The target was a DUF6894 domain-containing protein from Alphaproteobacteria.

Target sequence: MARYYFHLHDYVDVPDPEGQDLPDLAAAIAHAVQQARGLAGELIKETGRVVLSHRIDIEDADGAVLHTLRLADALSIEQ

Starting antibody Fv, with heavy (HC) and light (LC) chains each numbered sequentially: VH: QVQLVQSGAEVKKPGASVKVSCKASGYDFTKFLTHWVRQAPGQGLEWMGYIYPGNGYTKYNEKFRGKATMTSDTSASTAYMELSSLRSDDTAVYYCARKGREILAFEYWGQGTTVTVSS VL: DIVMTQSPSTLSASVGDRVTITCKASQDIDDDLAWYQQKPGKAPKLLISDADSLESGVPSRFSGSGSGTEFTLTISSLQPDDFATYFCQQYLGRKRTFGQGTKLEIK

Predicted complex (target, then binder):
């Protein structure tokens, strides 16, 4: 268990001061994927526009960035 | 129009402190990180940290932890950075900066505040 | 820390020249790289974000390229207004870091 912080950087900044206790980084990435997909779904419904380089930075308690999840990383868009 | 307007130049003696201000206009100050960047004379740029005025959350570059203290006043749309126990190597220009809406690069910068520390 | 190394440190060129400035990252930063222009006594000005995206109002003679660890800023035909110092910046890592700068001087 460790505490992970999920900082969203989209049209504005949405830092996460509280964090969440999760088993490991893989669990934190899975959590961030769900958040990113929720955000992308809302943006598609509201505006039809998603900026794929917007992202969630997963940090530890010391502020080290452990993983950067872009909206593009959470989605699979096929032609 | 997004603007960041900083306080004027400061001349200080070693051991003193200084508080630099950065007044924001043209956007919701509570919705963006305000970053601080320093530039020593004739040198490059160095990221110092940020504050989120919406809730007071801060993140510091470890180099400046204990040296810099970042605060904000949301009613005045103003970010502050205080430097304590000034030394001659704290002489620099200090900038505030903000990311763009669609990009994470620093689209907006204050004009800079020169802090000079001399005996 | 992700170290950004620019080359050259100083570049002398004439109006009309094609100029290329290089920035190397100590690790893969994808395209999380910006280029800034700074004139004496002024704040940096954003030219290019995301390695190759030209900012609004920046002349089309400026272009960026690269991904991963190597990036370039190119000025296709140097103008008098372009004599300045140029910095790259990465924004992938745990803290933002800048290259040491390239001073572009008139020959």
């Amino acid at each position: 268990m460790a505490r992970y912080y999920f900082h969203l950087h989209d049209y504005v900044d949405v830092p996460d001061p509280e964090g969440q206790d999760l088993p490991d980084l893989a669990a934190a990435i899975a959590h961030a994927v769900q958040q990113a997909r929720g955000l992308a779904g809302e943006l598609i419904k509201e505006t039809g526009r998603v900026v794929l380089s917007h992202r969630i930075d997963i940090e530890d308690a010391d502020g080290a960035v452990l993983h950067t999840l872009r909206l593009a990383d959470a989605l699979s868009i096929e032609q | 129009q997004v603007q960041l307007v900083q306080s004027g130049a400061e001349v200080k003696k070693p051991g003193a402190s200084v508080k630099v201000s950065c007044k924001a206009s043209g956007y919701d100050f509570t919705k963006f990180l305000t970053h601080w960047v320093r530039q020593a004379p004739g040198q490059g740029l160095e990221w110092m940290g940020y504050i989120y005025p919406g809730n007071g959350y801060t993140k510091y570059n470890e180099k400046f932890r204990g040296k810099a203290t970042m605060t904000s006043d949301t009613s005045a749309s103003t970010a502050y950075m205080e430097l304590s126990s000034l030394r001659s190597d704290d002489t620099a220009v200090y900038y505030c900066a903000r990311k763009g809406r669609e990009i994470l690069a620093f689209e907006y910068w204050g004009q800079g505040t020169t802090v000079t520390v001399s005996s | 820390d992700i170290v950004m190394t620019q080359s050259p440190s100083t570049l002398s060129a004439s109006v009309g020249d094609r100029v290329t400035i290089t920035c190397k990252a100590s690790q893969d930063i994808d395209d999380d790289l910006a280029w800034y222009q700074q004139k004496p006594g002024k704040a940096p000005k954003l030219l290019i974000s995301d390695a190759d995206s030209l900012e609004s109002g920046v002349p089309s003679r400026f272009s960026g390229s690269g991904s991963g660890t190597e990036f370039t800023l190119t000025i296709s035909s140097l103008q008098p207004d372009d004599f300045a110092t140029y910095f790259c910046q990465q924004y992938l890592g745990r803290k933002r870091t800048f290259g040491q700068g390239t001073k572009l001087e008139i020959k």

All structures and outcomes described here were computed, and none was confirmed by experiment.

## Round 1: HC Tyr57 and Arg101

After HC Y57V + HC R101N, the binder showed a predicted loss in affinity relative to the starting design. HC Tyr57 had rested against target His7, Pro15 and Pro17, while HC Arg101 met target Tyr11 and hydrogen-bonded through its backbone to target His54. The variant could not be placed reliably, and neither edit could be blamed individually.

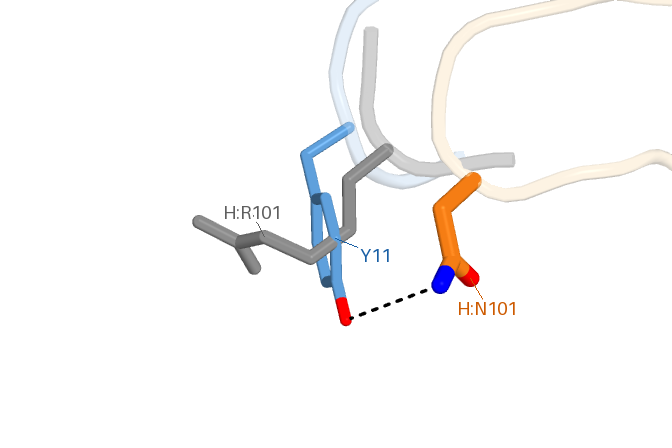
HC R101N beside target Tyr11, with the old side chain in gray, the new in orange and the target in blue. Each close-up shows one of several predicted models, with close polar atoms joined by dashes; some don't hold up in repeat predictions, and the text doesn't count them.

## Round 2: HC Tyr57

Grafting HC Y57H onto the running best, still the starting design, loosened its predicted grip. No dependable pose emerged, but the smaller, more polar imidazole may have covered target His7, Pro15 and Pro17 less well than tyrosine, whose ring stacks readily on proline.

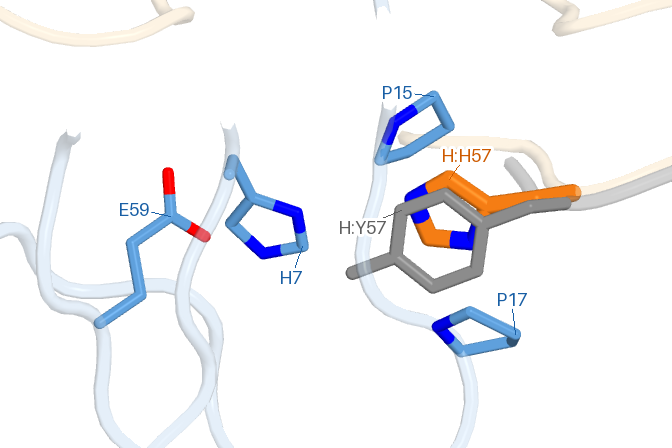
HC Y57H with target His7, Pro15, Pro17 and Glu59.

## Round 3: HC Tyr52 and LC Tyr91

The HC Y52T + LC Y91R variant was expected to bind far more weakly than the running best. HC Tyr52 had hydrogen-bonded to the target's Asp13 backbone and touched its Pro15, while the LC Tyr91 backbone bonded to target Arg55. The new arrangement was uncertain. Threonine may have lacked reach, or the added arginine may have repelled target Arg55.

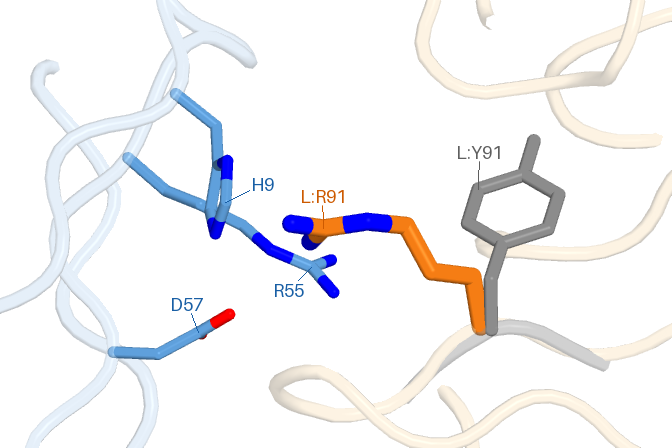
LC Y91R, laid onto the earlier design's pose, with target His9, Arg55 and Asp57.

## Round 4: HC Glu102

HC E102F left the design a much weaker binder in the prediction. The glutamate had formed a salt bridge with target Arg49 and leaned on target Tyr11. Although the variant had no trustworthy pose, phenylalanine cannot form that bridge, which suggested that the negative charge mattered.

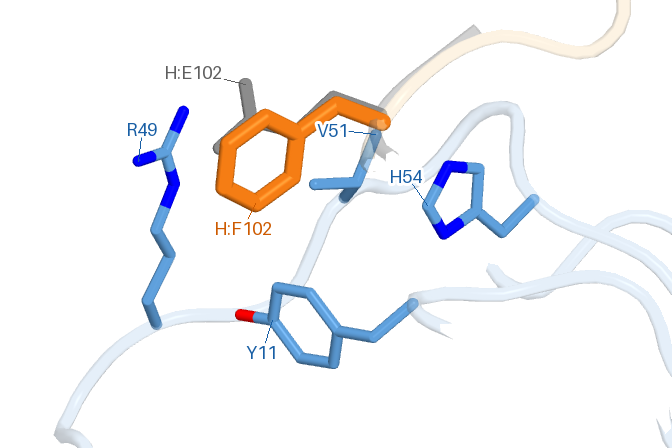
HC E102F with target Tyr11, Arg49, Val51 and His54.

## Round 5: HC Lys99 and Arg101

Applied to the running best, HC K99R + HC R101Y was predicted to disfavor binding. HC Arg99 kept the hydrogen bond to the target's Asp10 backbone and added a salt bridge with its Asp13. HC Tyr101, however, only grazed target Asp10 and Tyr11 and lacked the bond to target His54, while HC Phe32 lost contact with target Tyr11. These losses possibly outweighed the new bridge.

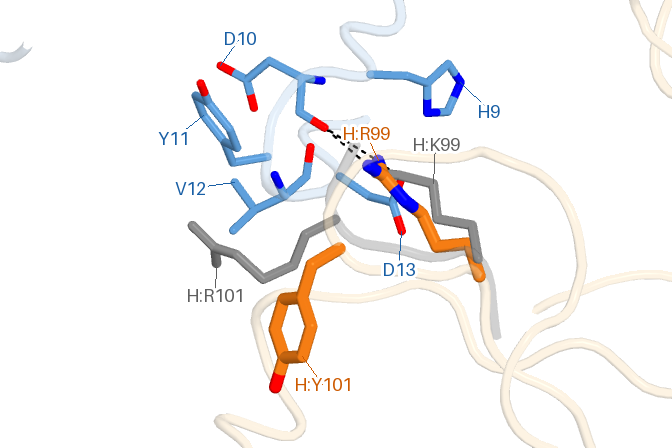
HC K99R + HC R101Y with target residues His9 to Asp13.

## Round 6: HC Phe32 and LC Arg94

With HC F32I + LC R94S introduced, the predicted affinity rose, and both edits were carried forward. HC Ile32 retained contact with target Val12 but gave up target Tyr11. Where LC Arg94 had touched target Ala64, serine hydrogen-bonded to target Glu59 through its backbone and hydroxyl.

Elsewhere, HC Lys99 gained a salt bridge with target Asp13 and a bond to the target's Val12 backbone, LC Leu92 met target Val65, and HC Lys59 lost its bond to target Gly63. Smaller side chains may have let the loops settle differently, though neither edit was tested alone.

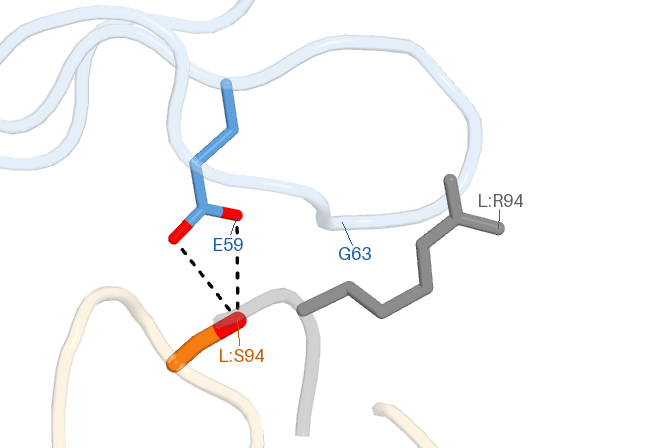
LC R94S with target Glu59 and Gly63, the old binder laid onto the new pose.

## Round 7: HC Tyr52 and Leu104

After HC Y52V + HC L104I, the computed affinity dropped far below that of the running best, and the pose was unresolved. Valine could not supply tyrosine's hydrogen bond to target Asp13, and isoleucine may have fitted target His9 and Arg55 less well than leucine. Together with round 3, this pointed to a need for HC Tyr52, although both rounds included another edit.

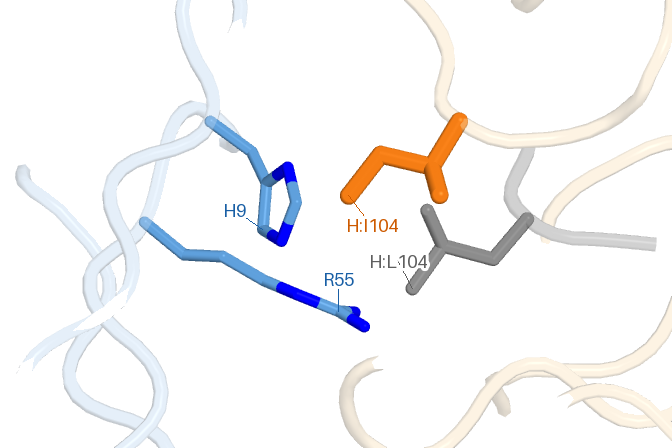
HC L104I with target His9 and Arg55.

## Round 8: HC Lys31 and Leu33

Adding HC K31H + HC L33F to the running best weakened its modelled grip. HC His31 preserved the contacts with target Val12 and Asp13, while HC Phe33 extended beyond target Asp13 to His9 and Pro15. The LC meanwhile lost its contact with target Val65 and hydrogen bonds to target Glu59 and Asp62, so the added bulk may have shifted the binder.

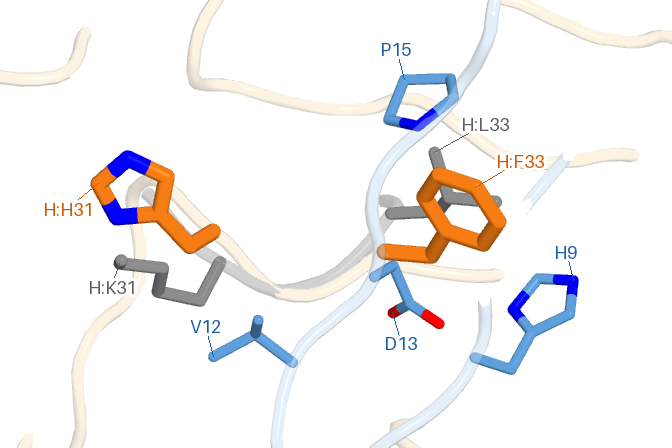
HC K31H + HC L33F with target His9, Val12, Asp13 and Pro15.

## Round 9: LC Leu92 and Gly93

The LC L92Y + LC G93V variant was expected to bind more weakly than the running best. LC Val93 took over the packing against target Val65 from LC Leu92, whose tyrosine replacement merely brushed target Arg55 and Thr68. The exchange apparently added little, while HC Ile32 lost target Val12 and HC Lys99 lost the bonds acquired in round 6.

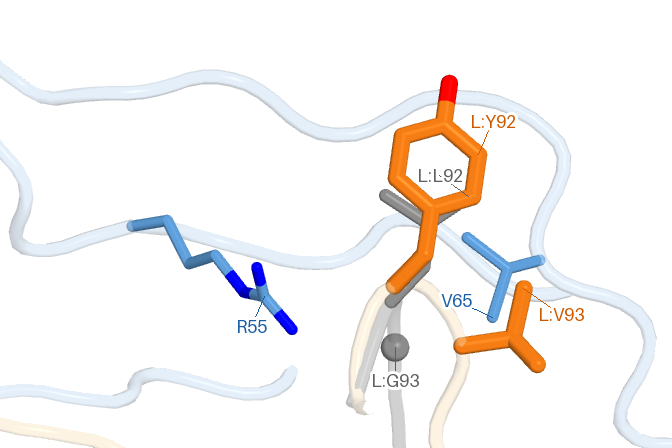
LC L92Y + LC G93V with target Arg55 and Val65, the old binder laid onto the new pose.

## Round 10: HC Arg101

HC R101P made the design a stronger predicted binder and joined the running best. By this stage the arginine scarcely reached target Asp10 and Tyr11, whereas proline restored the backbone hydrogen bond to target His54. Its ring may have held the loop in a suitable shape, a constraint that neither asparagine nor tyrosine had offered.

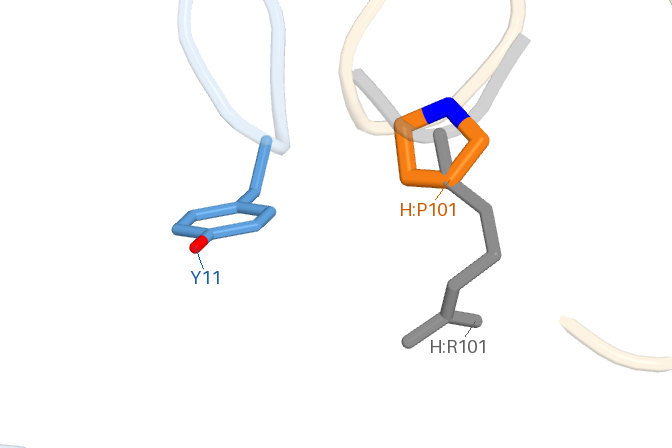
HC R101P with target Tyr11, the old binder laid onto the new pose.

## Round 11: LC Tyr91 and Gly93

Applied to the running best, LC Y91T + LC G93Y disfavored binding in the model. LC Tyr93 lay against target Val65, which glycine had only skimmed, but LC Thr91 lost the backbone bond to target Arg55. The HC Pro101 bond to target His54 and the newer HC Lys99 bonds also disappeared. As in round 9, extra packing on target Val65 seemed insufficient compensation.

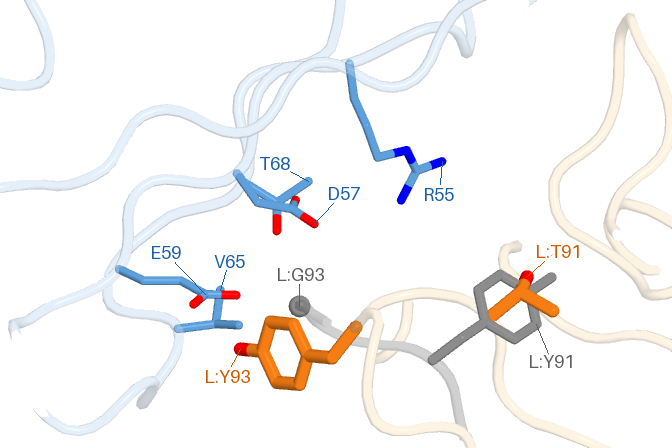
LC Y91T + LC G93Y with target Arg55, Asp57, Glu59, Val65 and Thr68.

## Round 12: HC Ile32 and Leu33

With HC I32L + HC L33Y introduced, the computed affinity fell. HC Leu32 still met target Val12, and HC Tyr33 added target His9 and Pro15, as phenylalanine had. HC Tyr57 traded target Pro17 for His7, and HC Lys99 lost its newer bonds. A ring at HC position 33 may again have displaced other contacts.

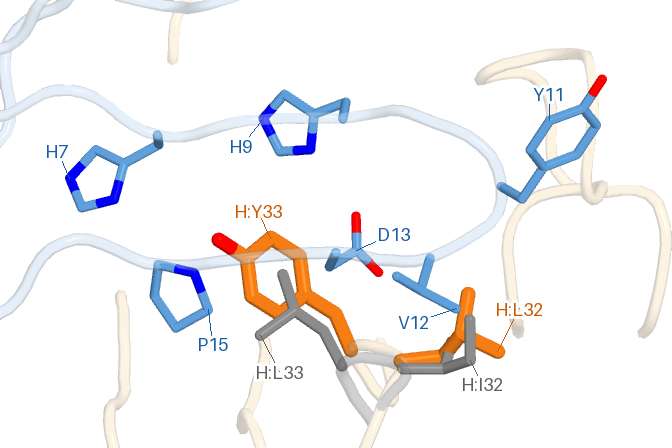
HC I32L + HC L33Y with target His7, His9, Tyr11, Val12, Asp13 and Pro15.

## Round 13: HC Ile32 and Leu33

After HC I32V + HC L33V, the binder showed a large predicted loss in affinity relative to the running best. HC Val33 kept leucine's contacts with target Asp13, but HC Val32 no longer reached target Val12, and HC Lys99 again lost its newer bonds. The shorter side chains perhaps left this region underpacked.

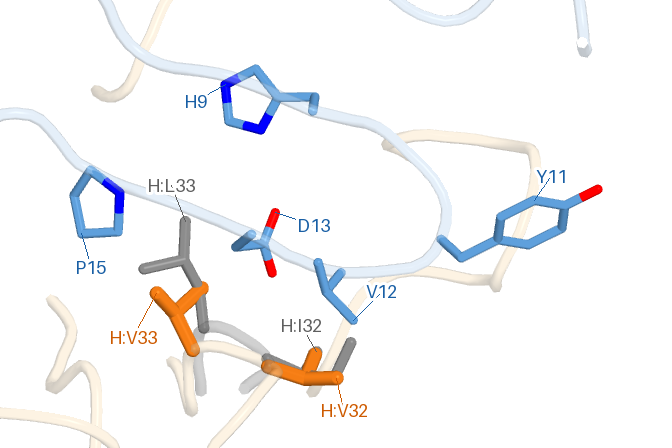
HC I32V + HC L33V with target His9, Tyr11, Val12, Asp13 and Pro15.

## Round 14: HC Ile32

Grafting HC I32Y onto the running best loosened its predicted hold. Tyrosine kept target Val12 and both touched target Tyr11 and hydrogen-bonded to its backbone. However, HC Pro101 lost its bond to target His54, and HC Lys99 its bonds to target Val12 and Asp13, suggesting that the ring disturbed CDR-H3.

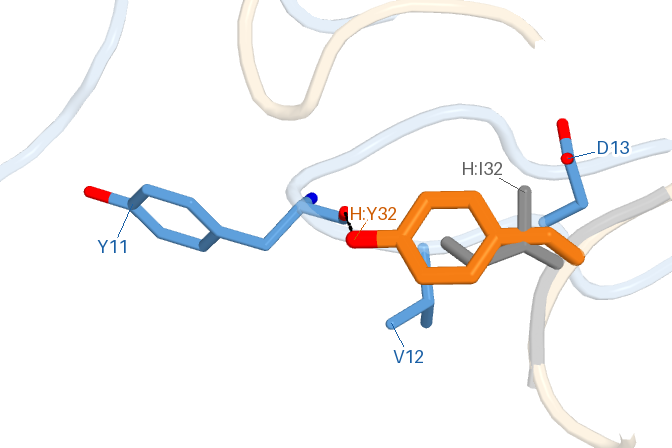
HC I32Y with target Tyr11, Val12 and Asp13.

## Round 15: HC Leu104 and LC Tyr91

The HC L104F + LC Y91L variant was expected to bind more tightly than the running best, and both edits were kept. Like their predecessors, HC Phe104 lay against target His9 and Arg55, and the LC Leu91 backbone bonded to target Arg55. HC Tyr57 regained target His7 and HC Lys59 regained target Gly63, whereas HC Lys99 lost its newer bonds and LC Asp30 its salt bridge with target Arg70. An aromatic ring may suit histidine and arginine neighbors, but the contacts did not clearly explain the gain.

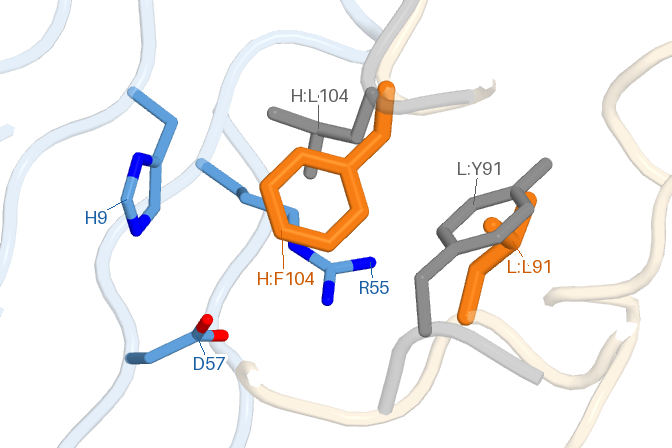
HC L104F + LC Y91L with target His9, Arg55 and Asp57.

## The best design and the target's preferences

The best design overall carried HC F32I + HC R101P + HC L104F + LC Y91L + LC R94S. It was predicted to bind far better than the start, and its interface was modelled with moderate confidence.

Final sequence: VH: QVQLVQSGAEVKKPGASVKVSCKASGYDFTKILTHWVRQAPGQGLEWMGYIYPGNGYTKYNEKFRGKATMTSDTSASTAYMELSSLRSDDTAVYYCARKGPEIFAFEYWGQGTTVTVSS VL: DIVMTQSPSTLSASVGDRVTITCKASQDIDDDLAWYQQKPGKAPKLLISDADSLESGVPSRFSGSGSGTEFTLTISSLQPDDFATYFCQQLLGSKRTFGQGTKLEIK

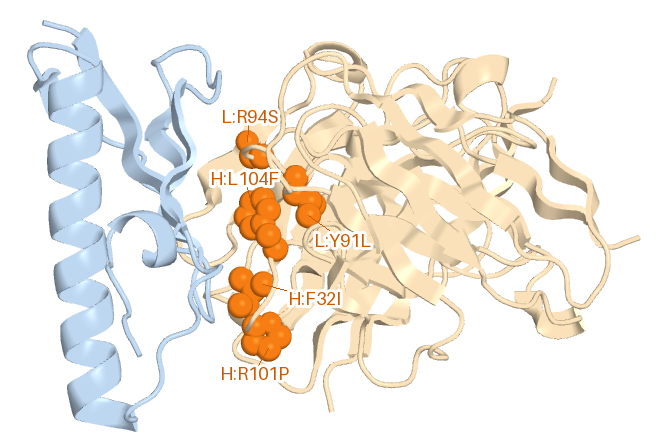
The final complex, with the target in pale blue, the binder in pale orange and the changed side chains as orange spheres.

The predictions favored a binder that gripped target Val12 and Asp13 through HC residues 31 to 33, with tyrosines at HC 52 and 57 covering the patch around target Pro15. Complementary charges flanked this region: HC Glu102 met target Arg49, HC Lys59 met target Glu59, and LC Asp31, Asp32 and Asp50 met target Arg70, with LC Asp32 also engaging target Arg55. HC Lys99 lay against target His9 and Asp13, but its salt bridge appeared dispensable.

The preferred side chains were medium-sized aliphatics at HC 32 and 33, proline at HC 101, and phenylalanine at HC 104 paired with leucine at LC 91. Serine at LC 94 was favored alongside HC Ile32, although its bonds did not persist in the final model. The predictions argued against removing the HC Glu102 charge, replacing HC Tyr57 or placing tyrosine at HC 32. On the weaker evidence of paired edits, they also discouraged shrinking HC Tyr52, shortening HC 32 and 33 to valine, and adding bulk at HC 33 or LC 93.